# Design review: a minibinder against a pentapeptide repeat-containing protein

The target is a pentapeptide repeat-containing protein from Bacillales, and the sequence shown may be one domain of it.

Target sequence: MEDAVFDGANLNEAIFDKSDLRGASFKECTLDNAKIWMCNVSGISFDNLTLKGAKFDYSDLKDASFRNAFLINVSFKSELKKVIFDGATMEKVTYAILKGNKANLDHVKVI

Starting binder sequence: LDKALEKLFKDRLEAAGAEVEVKIKIDPEKGTATIKMDLKTKSGKSIILPMTAPLANAEKILDFFEKQAKQ

Co-folded model of the target and the binder:
Amino acid sequence: MEDAVFDGANLNEAIFDKSDLRGASFKECTLDNAKIWMCNVSGISFDNLTLKGAKFDYSDLKDASFRNAFLINVSFKSELKKVIFDGATMEKVTYAILKGNKANLDHVKVI
Amino acid sequence: LDKALEKLFKDRLEAAGAEVEVKIKIDPEKGTATIKMDLKTKSGKSIILPMTAPLANAEKILDFFEKQAKQ
């Protein structure tokens, strides 16, 4: 059962570089200040997580989901087309950056 | 159990082709393992943990990193 690999884990400050993370599950985990760099995270759910200071840079995020996530100081230097943010909460500056990077933010909450 | 799990992680990940340093501490009261790992593969992948995870997931976590090491 691959769906529980990182479930419930504290991954704060973890670094994944050039890794294929597809098939991993991050349910109820923490990723504060984690660095995901040049990784494949396509299709992965980060739904309902609080992500503070996490970085998802230069990574494949296609079909990844941040539904209902709290996104505080998160970096997304990646293509954001087809990334799901519905119900996510983010600060005003984060909203502006993601919108400028062509994210679909129609159903987000700005704080 | 700490040293046995550390040896298991190190042996399998090195056999898969990675350079790895790993230390594991088990908290039996919480049922968790704290894994400090520095894993580097010949293909250029790098994974640096700390991580604290349910102990029950330790073998699945090892299977995942072994797969990364083989790529």

Every structure and every binding outcome below was computed from models, not measured, and should be read as a prediction.

## Strand 1 and the face of helix 2

The first variant combined V22I and F64M. Binder Val22, on strand 1, had no steady contact with the target. Binder Phe64, on helix 2, packed against target Val5, Phe6, Leu21 and Ala24. Predicted affinity for the V22I, F64M variant went down, so the parent sequence stayed as it was. Met64 still reached Val5 and Ala24 but lost Phe6 and Leu21, and the neighboring binder Phe65 lost target Phe16. Methionine lacks the aromatic ring that had filled this spot, which probably explains at least part of the drop, though V22I was not separated from it.

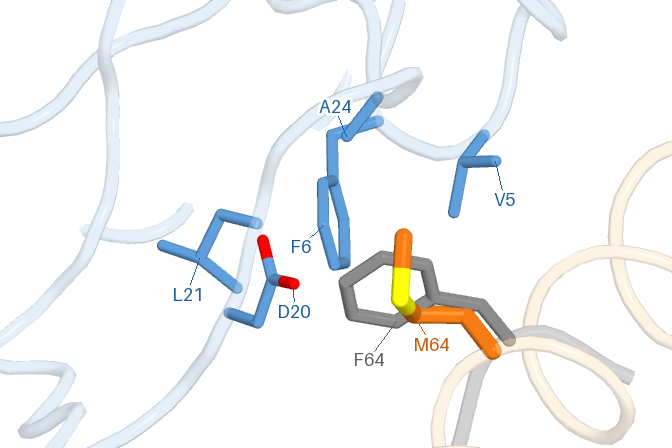
Close-up of F64M, with the old side chain in gray, the new one in orange and target residues Val5, Phe6, Asp20, Leu21 and Ala24 in blue. In every panel, a dashed line is a polar contact in that particular model; only those that persist from model to model count as bonds in the text.

## Met51 on strand 3 and Gln68 on helix 2

The next variant paired M51F with Q68Y. Binder Met51, on strand 3, packed against target Phe6, Ala9 and Leu11, while the side chain of binder Gln68, near the end of helix 2, hydrogen-bonded to the backbone of target Asp20. For this variant, the predicted binding affinity declined sharply, and neither mutation was kept. The modeling did not settle on a reliable arrangement, so no new contacts can be described. Two bulky aromatic rings may have been too large for these places, but the pair cannot be untangled.

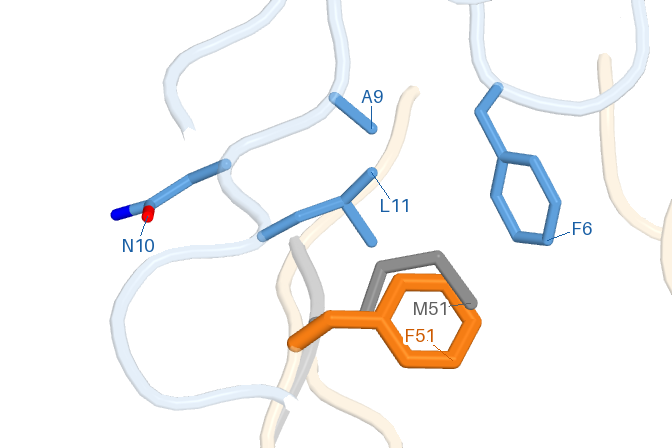
Close-up of M51F, with target residues Phe6, Ala9, Asn10 and Leu11.

## Along strand 3

G44A and A53L came next, both on strand 3. Binder Gly44 lightly touched target Asp17 and Lys18; binder Ala53 packed against target Ala9. Carrying G44A and A53L, the binder was predicted to attach less firmly, and the parent sequence was retained. Ala44 touched only Lys18, and Leu53 still packed on Ala9. Binder Ile61 gained target Phe6, but Met51 lost Ala9 and Phe65 lost Phe16. The larger leucine may have crowded Met51 out of its place beside Ala9.

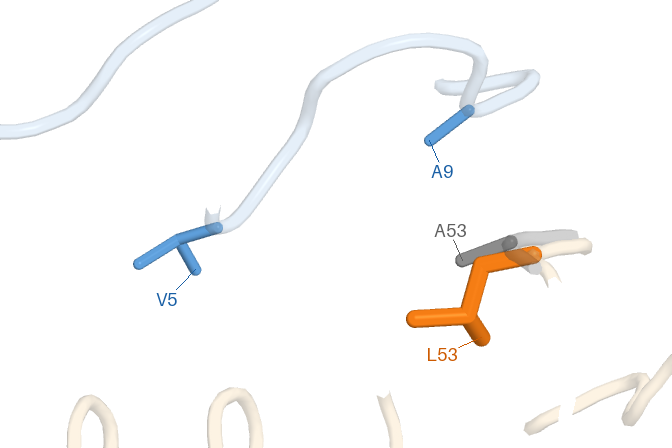
Close-up of A53L, with target residues Val5 and Ala9.

The following variant carried I48T and A53I. Binder Ile48 packed on target Ile15 and also formed a backbone-to-backbone hydrogen bond with it; Ala53 again began packed on Ala9. Predicted affinity for the I48T, A53I variant went down, and the parent sequence did not change. Thr48 kept both contacts with Ile15, and Ile53 kept Ala9. Elsewhere, Ile61 gained Phe6, while Met51 lost Ala9, Phe65 lost Phe16, and the side chain of binder Asn57 lost its hydrogen bond to the backbone of Ala4. As with leucine, the added bulk at position 53 may have disturbed its neighbors, but threonine's greater polarity could also have contributed.

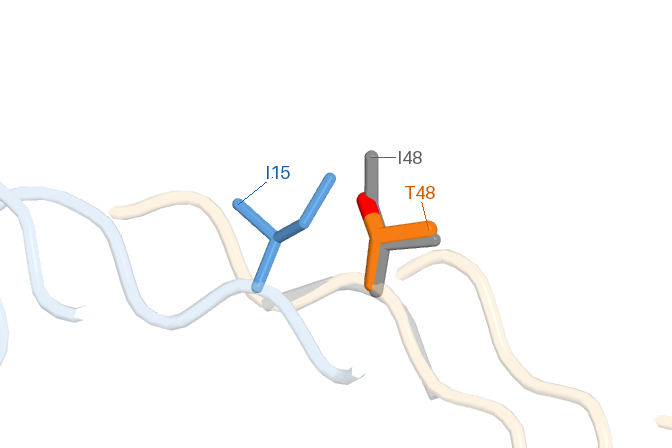
Close-up of I48T, with target residue Ile15.

L49W was then combined with P54M. Binder Leu49 made light contact with target Leu11, Ala14 and Phe16, and binder Pro54 lightly touched Asp7, Gly8 and Ala9. For the L49W, P54M variant, the predicted binding affinity declined, leaving the parent sequence in place. Trp49 lightly touched Asn12 and Glu13 instead, and Met54 had no steady contact. The strand's pairing changed too: Ile47 gained a backbone hydrogen bond with Ile15 but lost its packing on Phe16, Ser46 lost its backbone bond with Asp17, and Lys45 lost Lys18. Tryptophan's size may have forced some of this rearrangement.

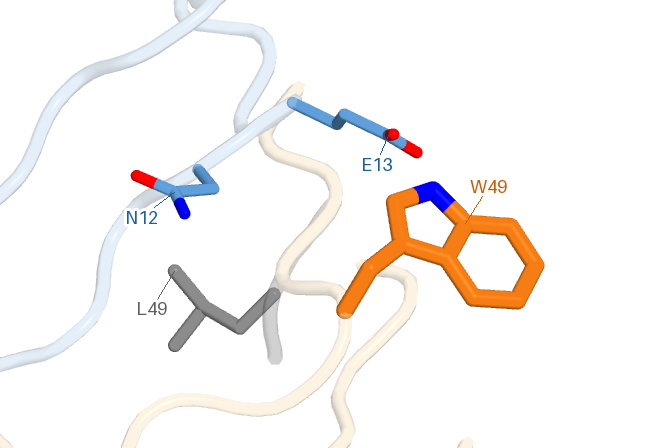
Close-up of L49W, with the old binder laid onto the new pose and target residues Asn12 and Glu13 shown.

## Leu49 and Phe64 together

L49K and F64Y were tested as a pair. Leu49 still had its light contacts with Leu11, Ala14 and Phe16, and Phe64 its packing against Val5, Phe6, Leu21 and Ala24. Carrying both mutations, the binder was predicted to attach far less firmly, and neither was carried forward. The model gave no trustworthy placement for either new side chain. A likely reason is that both mutations brought polarity, and lysine a charge, to spots that had been greasy.

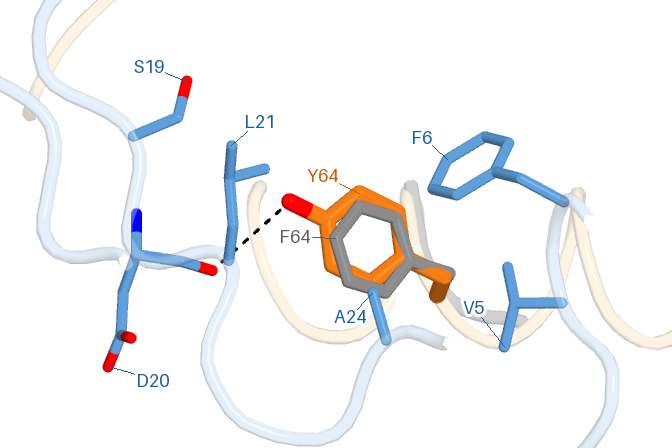
Close-up of F64Y, with target residues Val5, Phe6, Ser19, Asp20, Leu21 and Ala24.

## Helix 1

The next variant changed two residues on helix 1, D2S and F9Y. Neither binder Asp2 nor binder Phe9 had a steady contact with the target. Predicted affinity for the D2S, F9Y variant went up, and both mutations were carried into the new parent sequence. Ser2 and Tyr9 did not touch the target either, and the one recorded change at the interface was a loss, Phe65 from Phe16. The contacts therefore do not explain the gain, and the two mutations were not separated.

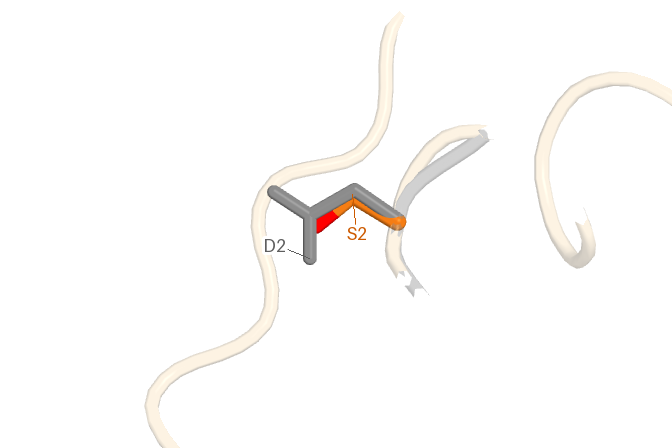
Close-up of D2S, where no target residue is close enough to be drawn.

## Leu49, Asn57 and the neighbors of Met51

On this new parent, L49H was joined with N57D. Leu49 made the same light contacts as before, and binder Asn57, on helix 2, lightly touched target Ala4, Val5 and Asp7. For the L49H, N57D variant, the predicted binding affinity declined steeply, and the parent sequence was kept. The binder shifted on the target. The His49 side chain hydrogen-bonded to the backbone of Glu13 and packed against it, and Asp57 packed on Val5. Lys45 and Ile47 gained backbone bonds with Asp17 and Ile15, and Ile47 also packed on Ile15, but Ser46 lost its bond with Asp17 and Lys45 lost its packing on Lys18 and Ser19. Placing a negative charge near target Asp7 may have been unfavorable.

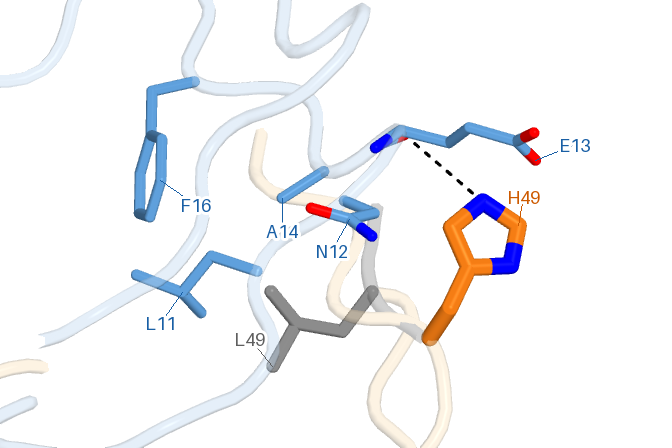
Close-up of L49H, with target residues Leu11, Asn12, Glu13, Ala14 and Phe16.

M51A and I61V followed. Met51 packed on Phe6, Ala9 and Leu11, and binder Ile61, on helix 2, packed on Val5. Carrying M51A and I61V, the binder was predicted to attach less firmly, and the parent sequence stood. Ala51 only grazed Asn10 and Leu11. Val61 held Val5 and added Phe6, Pro54 gained Gly8, and Phe65 regained Phe16, while binder Pro50 lost Glu13. Alanine is probably too short to replace methionine's packing, and the gains nearby did not make up for it.

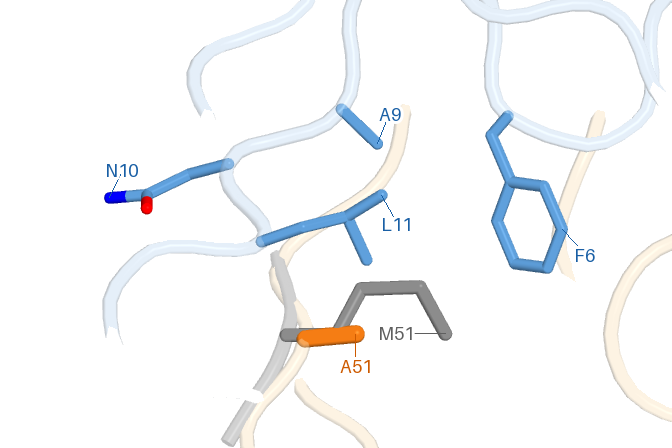
Close-up of M51A, with target residues Phe6, Ala9, Asn10 and Leu11.

The next variant held M51T and Q68N. Met51 had the same three packing partners, and the Gln68 side chain was bonded to the backbone of Asp20. Predicted affinity for the M51T, Q68N variant went down by a large margin, and neither mutation was kept. The Thr51 side chain hydrogen-bonded to the backbone of Asn10, and Asn68 preserved the bond to Asp20. Ala53, Pro54 and Phe65 gained Ala9, Gly8 and Phe16 respectively; Lys45 lost Ser19 and Pro50 lost Glu13. One hydrogen bond was probably a poor trade for the greasy packing lost at position 51.

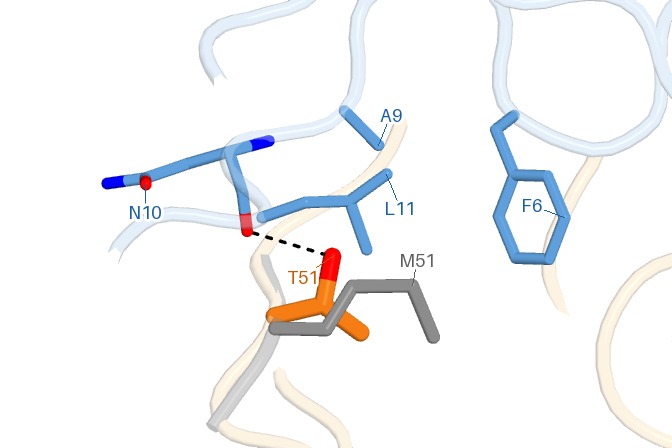
Close-up of M51T, with target residues Phe6, Ala9, Asn10 and Leu11.

## Ile61 and Phe64 on helix 2

I61Y and F64L altered two neighbors on the same helix. Ile61 packed on Val5, and Phe64 on Val5, Phe6 and Leu21. For the I61Y, F64L variant, the predicted binding affinity declined greatly, so the parent sequence was unchanged. No dependable new pose emerged. The swap moved the aromatic ring from position 64 to position 61, and the site probably does not accept the two in exchange.

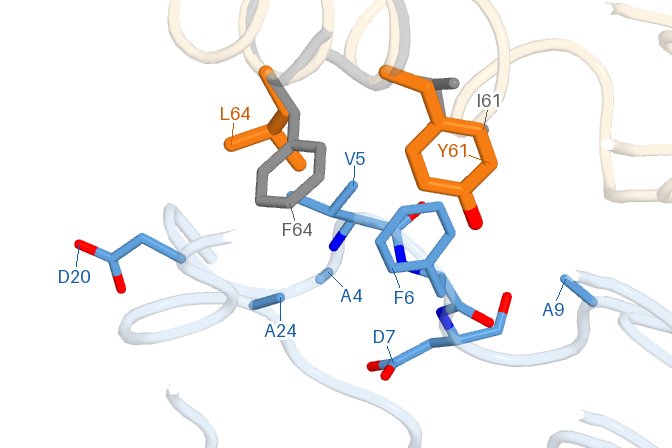
Close-up of F64L and I61Y, with the variant laid onto the earlier design's pose and target residues Ala4, Val5, Phe6, Asp7, Ala9, Asp20 and Ala24 shown.

## The start of the chain, strand 2 and the end of helix 2

Three mutations then came together: L1D at the start of the chain, G31K on strand 2 and K67R on helix 2. None of the original residues had a steady contact with the target. Carrying all three, the binder was predicted to attach more firmly, and they joined the parent sequence. The new residues made no steady contact either, so the interface offers no explanation, and no single mutation can be credited.

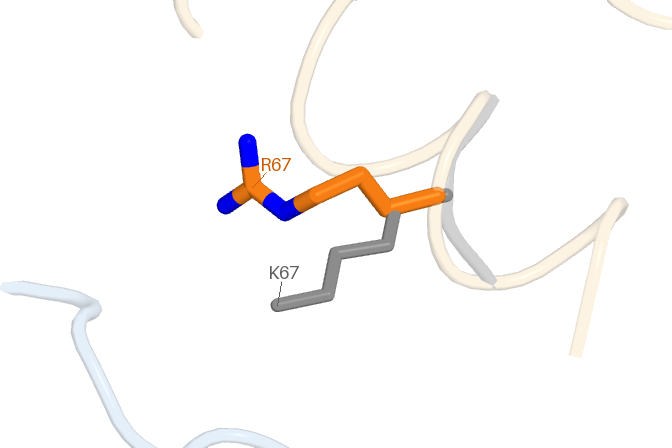
Close-up of K67R, where no target residue is close enough to be drawn.

## Ala53 and Lys60

A53V was combined with K60E. In this parent, Ala53 lightly touched Ala9, and binder Lys60, on helix 2, lightly touched Val5. Predicted affinity for the A53V, K60E variant went down severely, and the parent sequence was retained. The new contacts could not be modeled with confidence. Lys60 sits near target Asp3, so reversing its charge may have hurt, while valine added bulk at position 53.

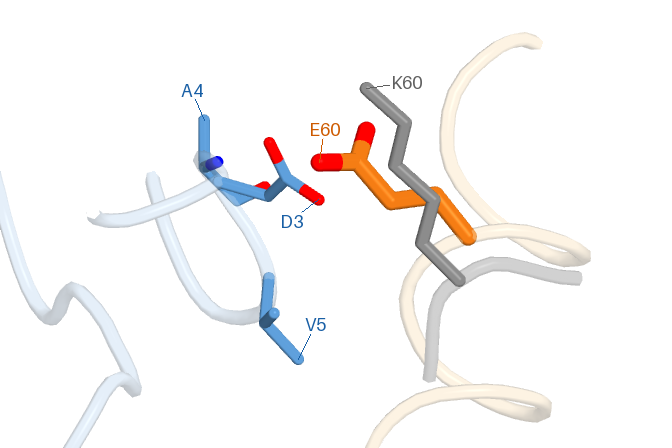
Close-up of K60E, with the variant laid onto the earlier design's pose and target residues Asp3, Ala4 and Val5 shown.

## Strand 2 and the end of the chain

T34D, on strand 2, was tested with Q71S, at the last residue. Binder Thr34 had no steady contact, and binder Gln71 only brushed target Asp20. For the T34D, Q71S variant, the predicted binding affinity improved, and both mutations were carried forward. Asp34 remained clear of the target and Ser71 lost the light touch on Asp20. Again, the contacts do not account for the gain.

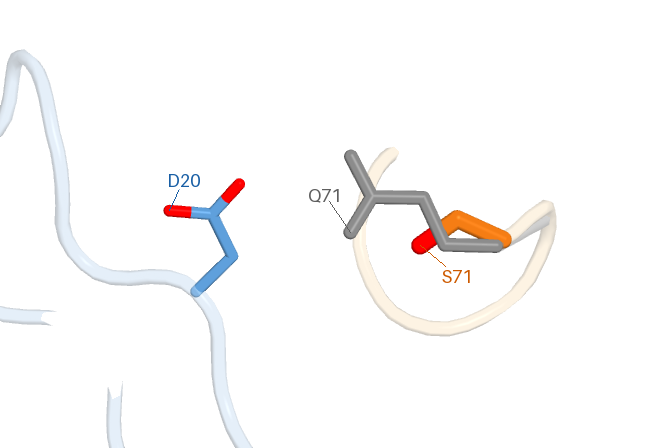
Close-up of Q71S, with target residue Asp20.

## Charges on helix 1 and strand 1

E6Q, on helix 1, was paired with K23E, on strand 1. Neither binder Glu6 nor binder Lys23 had a steady contact with the target. Carrying these mutations, the binder was predicted to attach with about equal firmness, and the parent sequence was left alone. Gln6 and Glu23 also stayed clear of the target, which is consistent with the small effect.

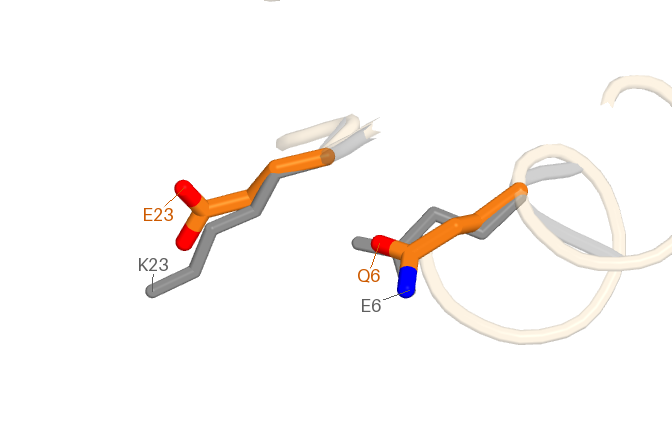
Close-up of E6Q and K23E, where no target residue is close enough to be drawn.

## Pro50, Met51 and Arg67

The next variant joined P50S, M51F and R67E. Pro50 packed on target Glu13, Met51 on Phe6, Ala9 and Leu11, and binder Arg67 lightly touched Asp3. Predicted affinity for this variant went down heavily, and none of the three was kept. The binder shifted: Phe51 packed only on Leu11, Ser50 lightly touched Asn12 and Ala14, and Glu67 packed on Met1. Leu49 gained Phe16, but Ile48 lost its packing on Ile15. Phenylalanine appears to be a poor stand-in for methionine here, although the charge reversal near Asp3 may also have cost binding.

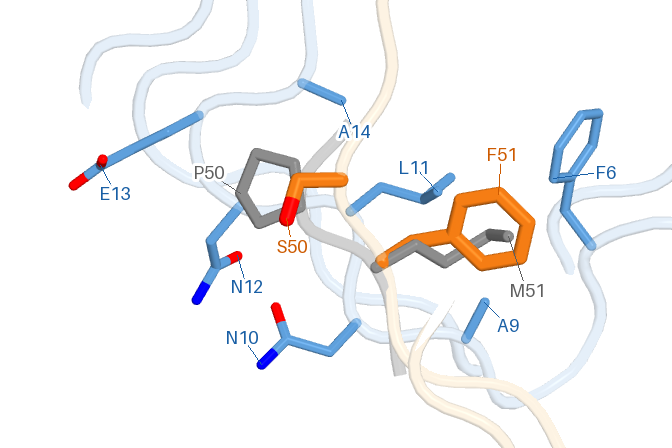
Close-up of M51F and P50S, with target residues Phe6, Ala9, Asn10, Leu11, Asn12, Glu13 and Ala14.

## Helix 1 and strand 1 again

E6Q and K23E returned with E14K, another helix 1 mutation. None of the three original residues had a steady contact with the target. For the E6Q, E14K, K23E variant, the predicted binding affinity held about steady, and the parent sequence remained. All three new residues stayed off the target. Adding E14K to the earlier pair made little predicted difference.

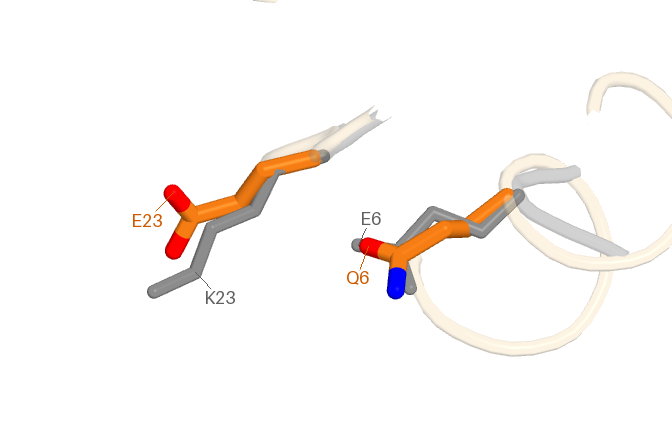
Close-up of E6Q and K23E from the variant that also carried E14K, where no target residue is close enough to be drawn.

## The best design

The best design was the parent sequence that stood at the end, carrying L1D, D2S, F9Y, G31K, T34D, K67R and Q71S. Its predicted affinity was far better than the starting binder's, and its interface was modeled with confidence.

Final binder sequence: DSKALEKLYKDRLEAAGAEVEVKIKIDPEKKTADIKMDLKTKSGKSIILPMTAPLANAEKILDFFERQAKS

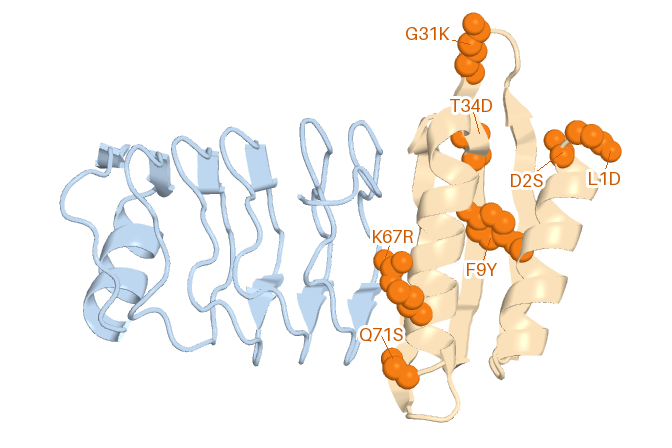
The whole final complex, with the target in pale blue, the binder in pale orange and the side chains that differ from the start as orange spheres.

## What this target wants from a binder

The predictions favor a greasy core with Met51 and Phe64 at its center. Position 51 wants a long, flexible, nonpolar side chain against target Phe6, Ala9 and Leu11; alanine, threonine and phenylalanine all came out worse, though always in company. Position 64 wants phenylalanine against Val5, Phe6 and Leu21. Methionine, leucine and tyrosine all fared worse there, again with partners. Ile61 supports this patch, and tyrosine there looks risky.

Strand 3 should keep its backbone bonds to target Asn10, Ile15 and Asp17. Position 53 seems to want a small residue, since leucine, isoleucine and valine all appeared in losing variants. Leucine is the safest choice at 49, where tryptophan, lysine and histidine did no better. On helix 2, Gln68 is worth keeping for its bond to the backbone of Asp20, although asparagine made the same bond. New negative charge facing target Asp3 and Asp7 is best avoided, a caution drawn only from combined mutations.

Every predicted gain came from mutations outside the main contacts, for reasons the contacts do not show. The predictions therefore favor preserving the core and exploring the rest of the binder's surface, ideally one mutation at a time.